# Reshaping a minibinder against a Parcubacteria nucleotidyltransferase

The starting design is an 88-residue minibinder with four helices, set against a nucleotidyltransferase from the Parcubacteria group. Helix 4 lies across two stretches of the target, while the other helices touch it alongside.

Target sequence, possibly one domain of the protein: MDNDKAYILHILDEIENINNFLGNINFVAFIGDIKTSKAVERSLEIIGEAAKNLSEEFKENNKQIPWRDVAGLRDKIIHHYFDVDYQTIWDIVQKDLPELKEILTKYK

Starting binder sequence: SNEELDRRILELLKNYPPDAVDELVEALREKMRRRFGMELTPEEARLAIEIGLARFEEAGYPEDNKEELFELAIRAAWMIQALRKEAQ

Predicted complex (target, then binder):
């Protein structure tokens, strides 16, 4: 549980970083801003790695989160040439991260 | 296979600018179709490669970072698709 808290704070920090990188830009602007999109990709990679390290107990208590999908972010980014799915990244950021943030904030 | 396509793309990039621009255009079309279900016309794919090249040259990327050229073309393909959807 104490180890979980450190990873939870890491995830929350990276979600906040993503929000700061994006501000209020749209999808077309996101794709075209290489620095911003790469920073978001790196933050998602960090989130995925931190999620891998959360205890099974924590994940069992929060099954509404698709932990396998969250943890898989790092492997998709690091090991695949030319495989960045910008729509999927955008959807994760716009739809999934707010829900993840809401849940994890309860455990600060 | 997707691995075979990626190896083909990397080989085409070793010789960029290639005499075989049409091969790179078709490789982009196939990659976007297979990976993302995105159907590009040849004209759209050529435009994406041209945009990617222009951005690659403007950014001053090292010659040995030619993978970045194709990534920029993929980004351009996504932008073209997004703009096409907005116009509909």
């Amino acid at each position: 549980m104490d180890n979980d808290k450190a990873y939870i704070l890491h995830i929350l920090d990276e979600i906040e970083n993503i929000n700061n990188f994006l501000g209020n830009i749209n999808f077309v602007a996101f794709i075209g801003d290489i620095k911003t999109s790469k920073a978001v990709e790196r933050s998602l990679e960090i989130i995925g790695e931190a999620a891998k390290n959360l205890s099974e107990e924590f994940k069992e208590n929060n099954k509404q989160i698709p932990w396998r999908d969250v943890a898989g972010l790092r492997d998709k980014i690091i090991h695949h040439y030319f495989d960045v799915d910008y729509q999927t990244i955008w959807d994760i950021v716009q739809k999934d991260l707010p829900e993840l943030k809401e849940i994890l904030t309860k455990y600060k | 296979s997707n691995e075979e396509l990626d190896r083909r793309i990397l080989e085409l990039l070793k010789n960029y600018p290639p005499d075989a621009v049409d091969e790179l255009v078709e490789a982009l079309r196939e990659k976007m179709r297979r990976r993302f279900g995105m159907e590009l016309t040849p004209e759209e794919a050529r435009l994406a490669i041209e945009i990617g090249l222009a951005r690659f040259e403007e950014a001053g990327y090292p010659e040995d970072n030619k993978e970045e050229l194709f990534e920029l073309a993929i980004r351009a393909a996504w932008m073209i698709q997004a703009l096409r959807k907005e116009a509909q």

One stretch runs from target F27 to K38 and meets binder helices 3 and 4. The other runs from target H80 to Q87 and meets helices 1, 2 and 4.

All structures here are models, and their binding effects are computed rather than measured. Each variant is made from and compared with the parent sequence, meaning the best design so far. Residues belong to the binder unless marked as the target's.

## Helix 4 and its flanking contacts

What does L72→I + E86→A do on helix 4?

Result: Predicted affinity is essentially unchanged, so the parent sequence stays. Isoleucine rests on target I34 as leucine does, and A86 gives up only a glancing contact with target V28. A few other contacts shift, including the loss of the salt bridge from E68 to target K38.

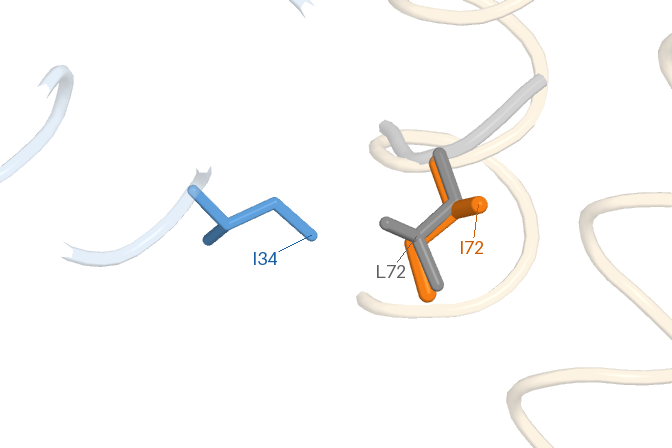
L72→I beside target I34, with the old side chain in gray, the new one in orange and target residues in blue. These views use one predicted model apiece and draw its polar contacts as dashes; the text counts only contacts that most of the models share.

How does I9→S + L10→I + E68→D + L83→P fare?

Result: The combination is computed to be unfavorable. In the parent sequence, I9 and L10 on helix 1 cover target F82, E68 pairs with target K38, and L83 meets target V28. The variant cannot be placed reliably. Lost hydrophobic surface and a proline in helix 4 are both plausible causes.

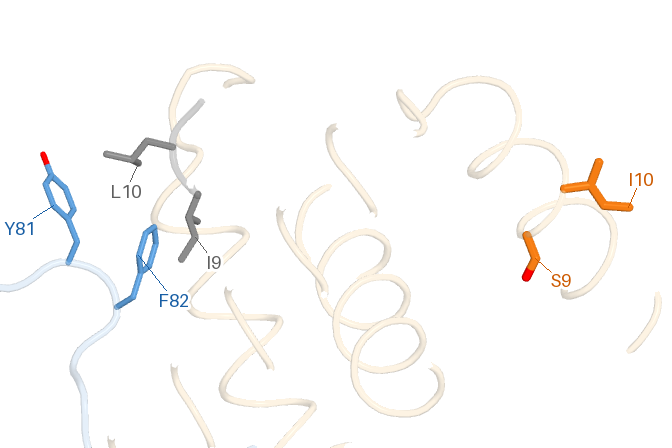
L10→I + I9→S near target Y81 and F82, with the variant overlaid on the parent's pose.

What follows from R35→I + R75→E?

Result: Predicted affinity decreases sharply. R35 on helix 2 forms a salt bridge with target D83, while R75 on helix 4 hydrogen-bonds to target S37, Y86 and the I31 backbone. Neither replacement offers arginine's positive charge or hydrogen-bond donors, which may explain why no dependable binding position emerges.

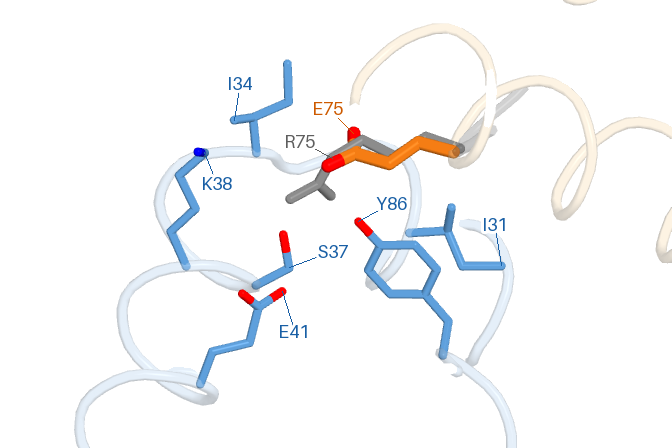
R75→E overlaid on the parent's pose, among target I31, I34, S37, K38, E41 and Y86.

What about D6→P + K31→A + E67→I + E86→D?

Result: This set is computed to be strongly unfavorable. It removes the helix 2 lysine that pairs with target D83 and replaces E67, which lies against target Y81. D6 and E86 only graze the target, but proline could distort helix 1. With the variant's placement uncertain, the causes cannot be separated.

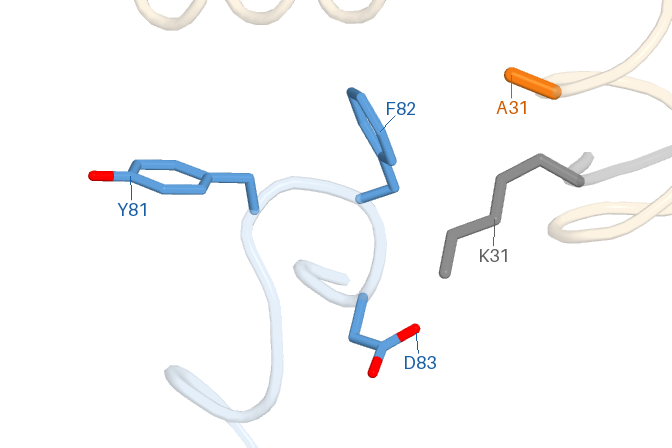
K31→A beside target Y81, F82 and D83.

How does the design respond to W78→F + M79→A?

Result: Predicted affinity increases, and both mutations enter the parent sequence. On helix 4, F78 keeps tryptophan's contacts with target I31, D85, Y86 and Q87 and adds target F27. Where methionine lies on target I31 and G32, A79 just brushes target V28 and I31. The smaller pair may seat the helix better, though neither mutation is tested alone.

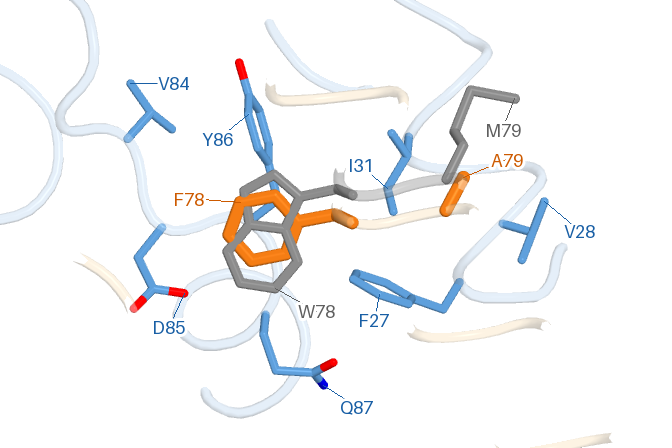
W78→F + M79→A among target F27, V28, I31 and V84 through Q87.

What is the effect of L10→D + F78→V?

Result: There is a large decrease in predicted affinity. L10 touches target F82, and F78 spans both target stretches. The variant has no trustworthy pose, perhaps because aspartate brings charge to a hydrophobic contact and valine is too short to replace a ring.

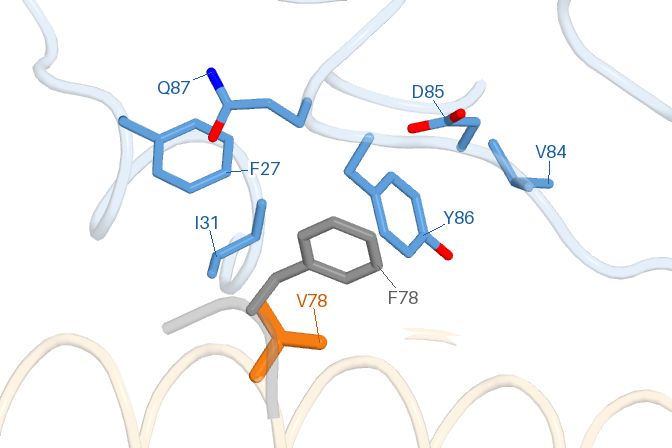
F78→V with target F27, I31 and V84 through Q87.

## Around target F82 and D83

What happens with D6→N + T41→S?

Result: The pair is computed to be favorable and is carried forward. D6 on helix 1 sits near the like charge of target D83, whereas neutral N6 hydrogen-bonds to it and touches target F82. N2 also gains a bond to target D83, and E71 a salt bridge to target K38. Loop position 41 has no lasting target contact in either form, so relief of repulsion is the likelier, though unisolated, explanation.

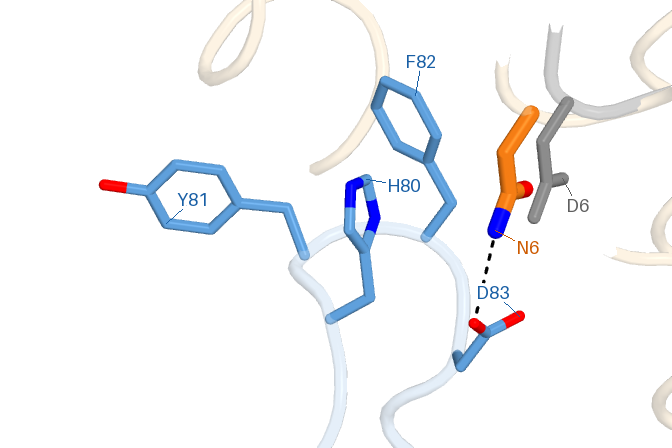
D6→N beside target H80, Y81, F82 and D83.

How does E67→Q + I74→E compare?

Result: Predicted affinity decreases greatly. Both original helix 4 residues lie against target F82, and the variant cannot be positioned with confidence. Burying a carboxylate beside that ring is probably more disruptive than exchanging glutamate for its amide.

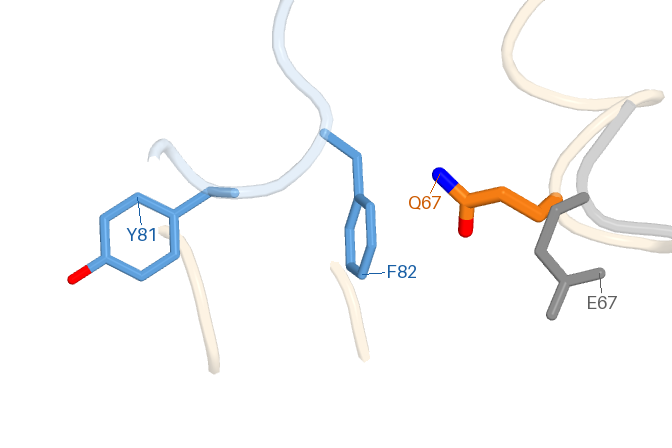
E67→Q next to target Y81 and F82.

What comes of I74→M + R75→K?

Result: Despite the similar chemistry, the variant is computed to be highly unfavorable. M74 still meets target F82. K75 keeps the hydrogen bond to target S37 but loses those to target Y86 and the I31 backbone, suggesting that one amine cannot replace arginine's broad guanidinium group. The links from N6 to target D83 and E71 to target K38 also disappear.

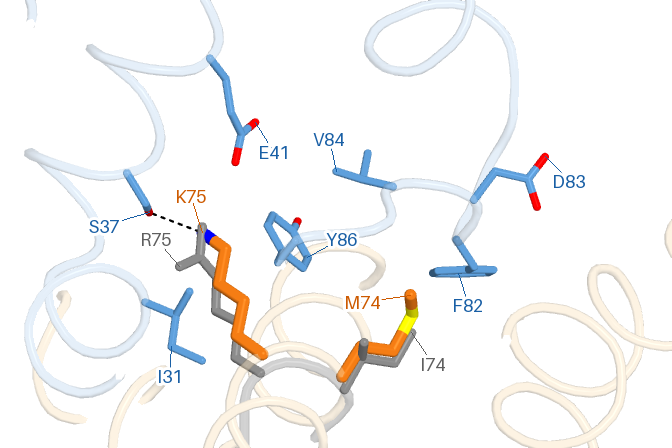
R75→K + I74→M with target residues including I31, S37, F82 and Y86.

And L10→F + R35→K?

Result: Predicted affinity decreases. F10 reaches target Y81 as well as F82, but K35 merely rests on target D83, without arginine's salt bridge or backbone hydrogen bond. N2 and N6 lose their bonds to that aspartate too. The added aromatic contact apparently cannot offset a weakened polar network.

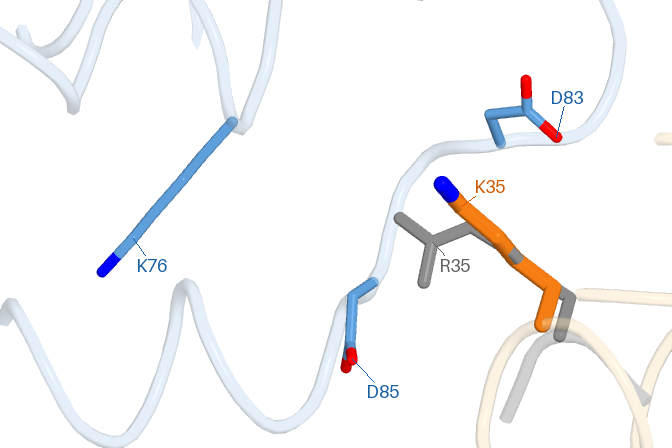
R35→K near target K76, D83 and D85.

## Behind the binding face and along helices 2 to 4

What does L53→R + A59→G + A73→V + E86→A change?

Result: Predicted affinity increases, making this the new parent sequence. None of these positions on helices 3 and 4 holds a stable target contact before or after. Elsewhere, E71 gains contact with target Y81, while some packing against target F82 and D83 is lost. The contacts do not explain the gain.

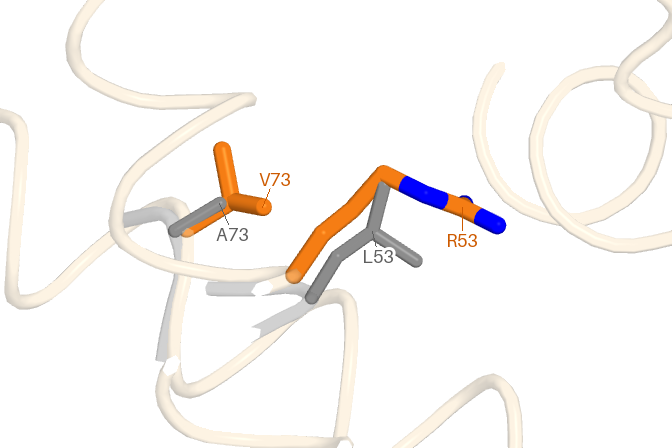
L53→R + A73→V, with no target residue close enough to draw.

How does K31→M + R35→Y + I74→W + F78→L turn out?

Result: It is computed to be very unfavorable. Both helix 2 charges that pair with target D83 are removed, the residue against target F82 grows much larger, and the ring against target D85, Y86 and Q87 is gone. No reliable pose results, and any of these changes could contribute.

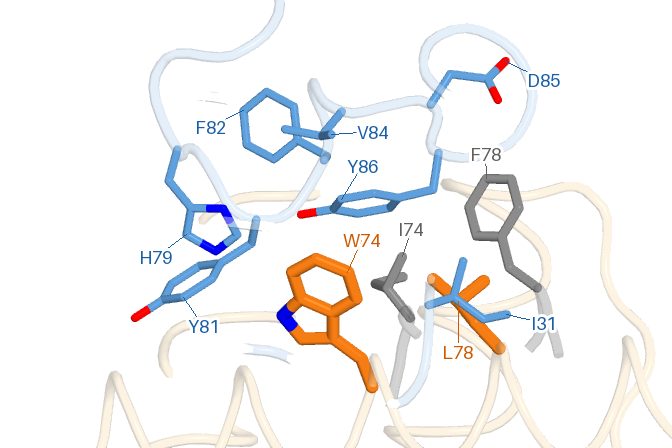
F78→L + I74→W with target residues including I31, F82, V84, D85 and Y86.

What is the outcome of K31→H + A82→L?

Result: Predicted affinity decreases steeply. H31 hydrogen-bonds to target D83 but lacks lysine's salt bridge and its bond to the target F82 backbone. N2 and R35 also lose hydrogen bonds to target D83. On helix 4, L82 adds target V28 to alanine's contact with target F27. The lost charge may be responsible, although leucine's bulk could also matter.

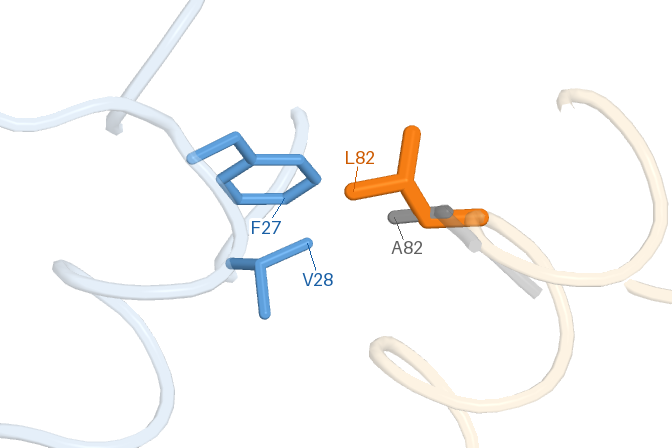
A82→L beside target F27 and V28.

Where does N2→R + R55→T + E67→W + A79→I lead?

Result: These mutations are computed to be unfavorable together. R2 loses asparagine's bond to target D83, and T55 on helix 3 gives up arginine's contacts with target I34 and the G32 backbone. W67 touches target Y81 in addition to F82, while I79, like alanine, meets target I31. The lost hydrogen bonds plausibly outweigh the extra packing.

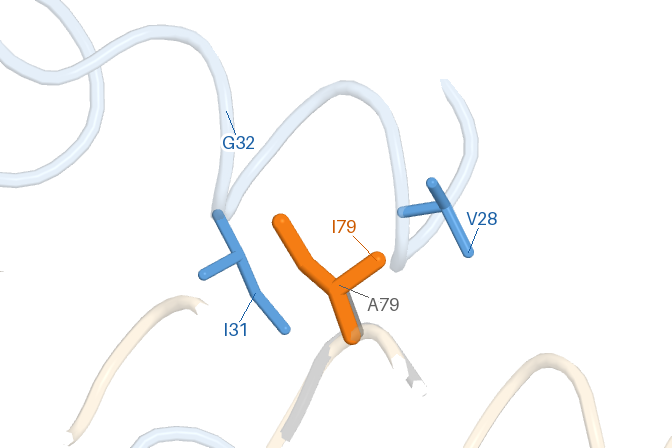
A79→I near target V28, I31 and G32.

## The target's Y81 to Q87 stretch

What does F36→Y + E71→I bring?

Result: A large decrease in predicted affinity follows. Y36 on helix 2 keeps phenylalanine's packing and adds hydrogen bonds to the backbone of target F82 and V84. I71 touches target Y81 and F82 but cannot keep glutamate's salt bridge to target K38. The R35 salt bridge to target D83 and the R75 bond to target Y86 also go, so the new bonds seem a poor trade.

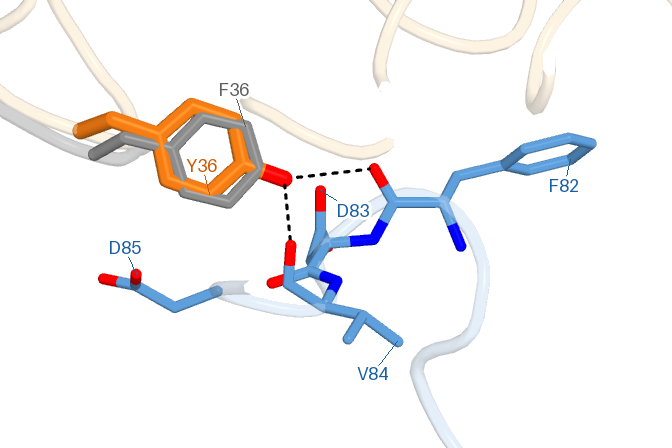
F36→Y alongside target F82, D83, V84 and D85.

How does F70→I + I74→V perform?

Result: The pair is computed to be strongly unfavorable. Both original side chains press on target F82. I70 still does, but V74 only skims it, and L10 loses contact with it. N2 and R35 also lose hydrogen bonds to target D83. The smaller residues probably loosen the pocket around the ring.

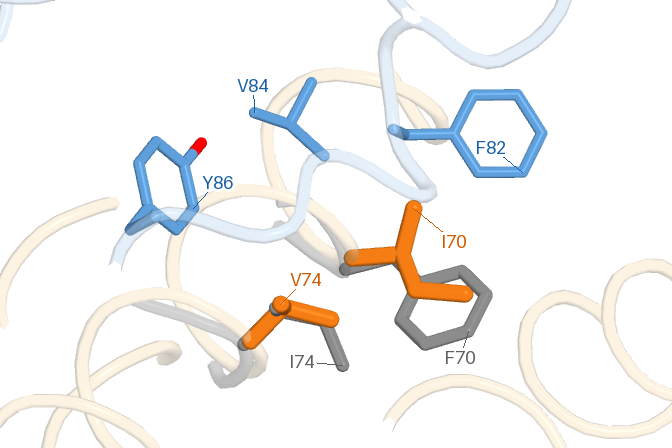
I74→V + F70→I with target F82, V84 and Y86.

What happens with E71→D + F78→Q?

Result: Predicted affinity decreases sharply. The shorter D71 trades the salt bridge with target K38 for a hydrogen bond to target Y86. Q78 bonds to the backbone of target V84 and Y86 but loses the ring's packing against target D85 and Q87. The R35 salt bridge to target D83 is lost as well. The new hydrogen bonds may not repay these losses and the cost of burying polar groups.

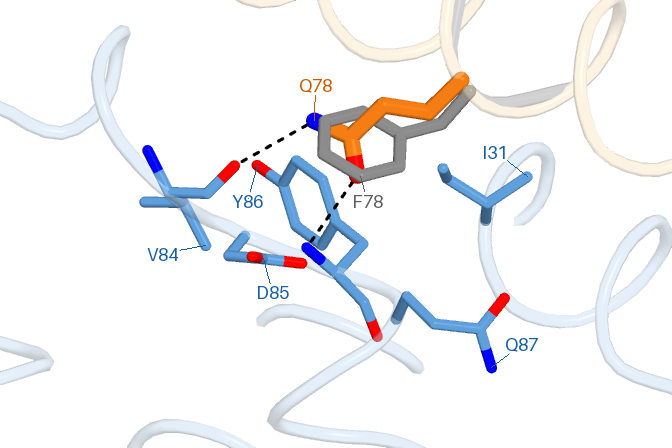
F78→Q among target I31, V84, D85, Y86 and Q87.

## The whole interface

The best design overall has this sequence: SNEELNRRILELLKNYPPDAVDELVEALREKMRRRFGMELSPEEARLAIEIGRARFEEGGYPEDNKEELFELVIRAAFAIQALRKAAQ

It carries D6→N + T41→S + L53→R + A59→G + A73→V + W78→F + M79→A + E86→A. Its interface is confidently modelled, and its binding is computed to be far more favorable than that of the starting design.

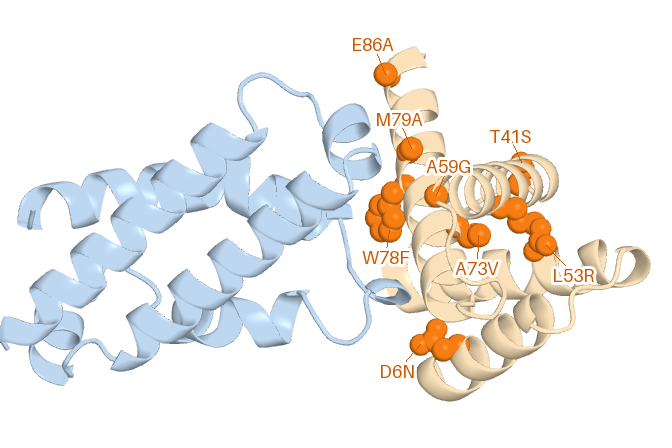
The final complex, with the target in pale blue, the binder in pale orange and side chains that differ from the start as orange spheres.

What does this target want from a binder? Every variant combines mutations, so preferences at single positions are inferences. Around target D83, the predictions favor positive K31 and R35 with neutral hydrogen-bond donors at N2 and N6. Around target F82, they favor a close-fitting hydrophobic pocket of L10, F70 and I74, with F36 covering the adjacent target residues.

Along helix 4, the predictions favor arginine at 75 to bond with target I31, S37 and Y86, glutamate at 71 to reach target K38, and phenylalanine at 78 paired with a small residue at 79. R55 adds a bond to the target G32 backbone, while L72, A82 and L83 supply nonpolar contacts with target I34, F27 and V28 respectively.

The predictions argue against acidic side chains in the hydrophobic pocket or at position 6, prolines within the helices, and resizing the pocket residues. They also disfavor replacing R35 or R75, even with lysine, and gaining new contacts at the expense of the salt bridges to target D83 or the ring at position 78.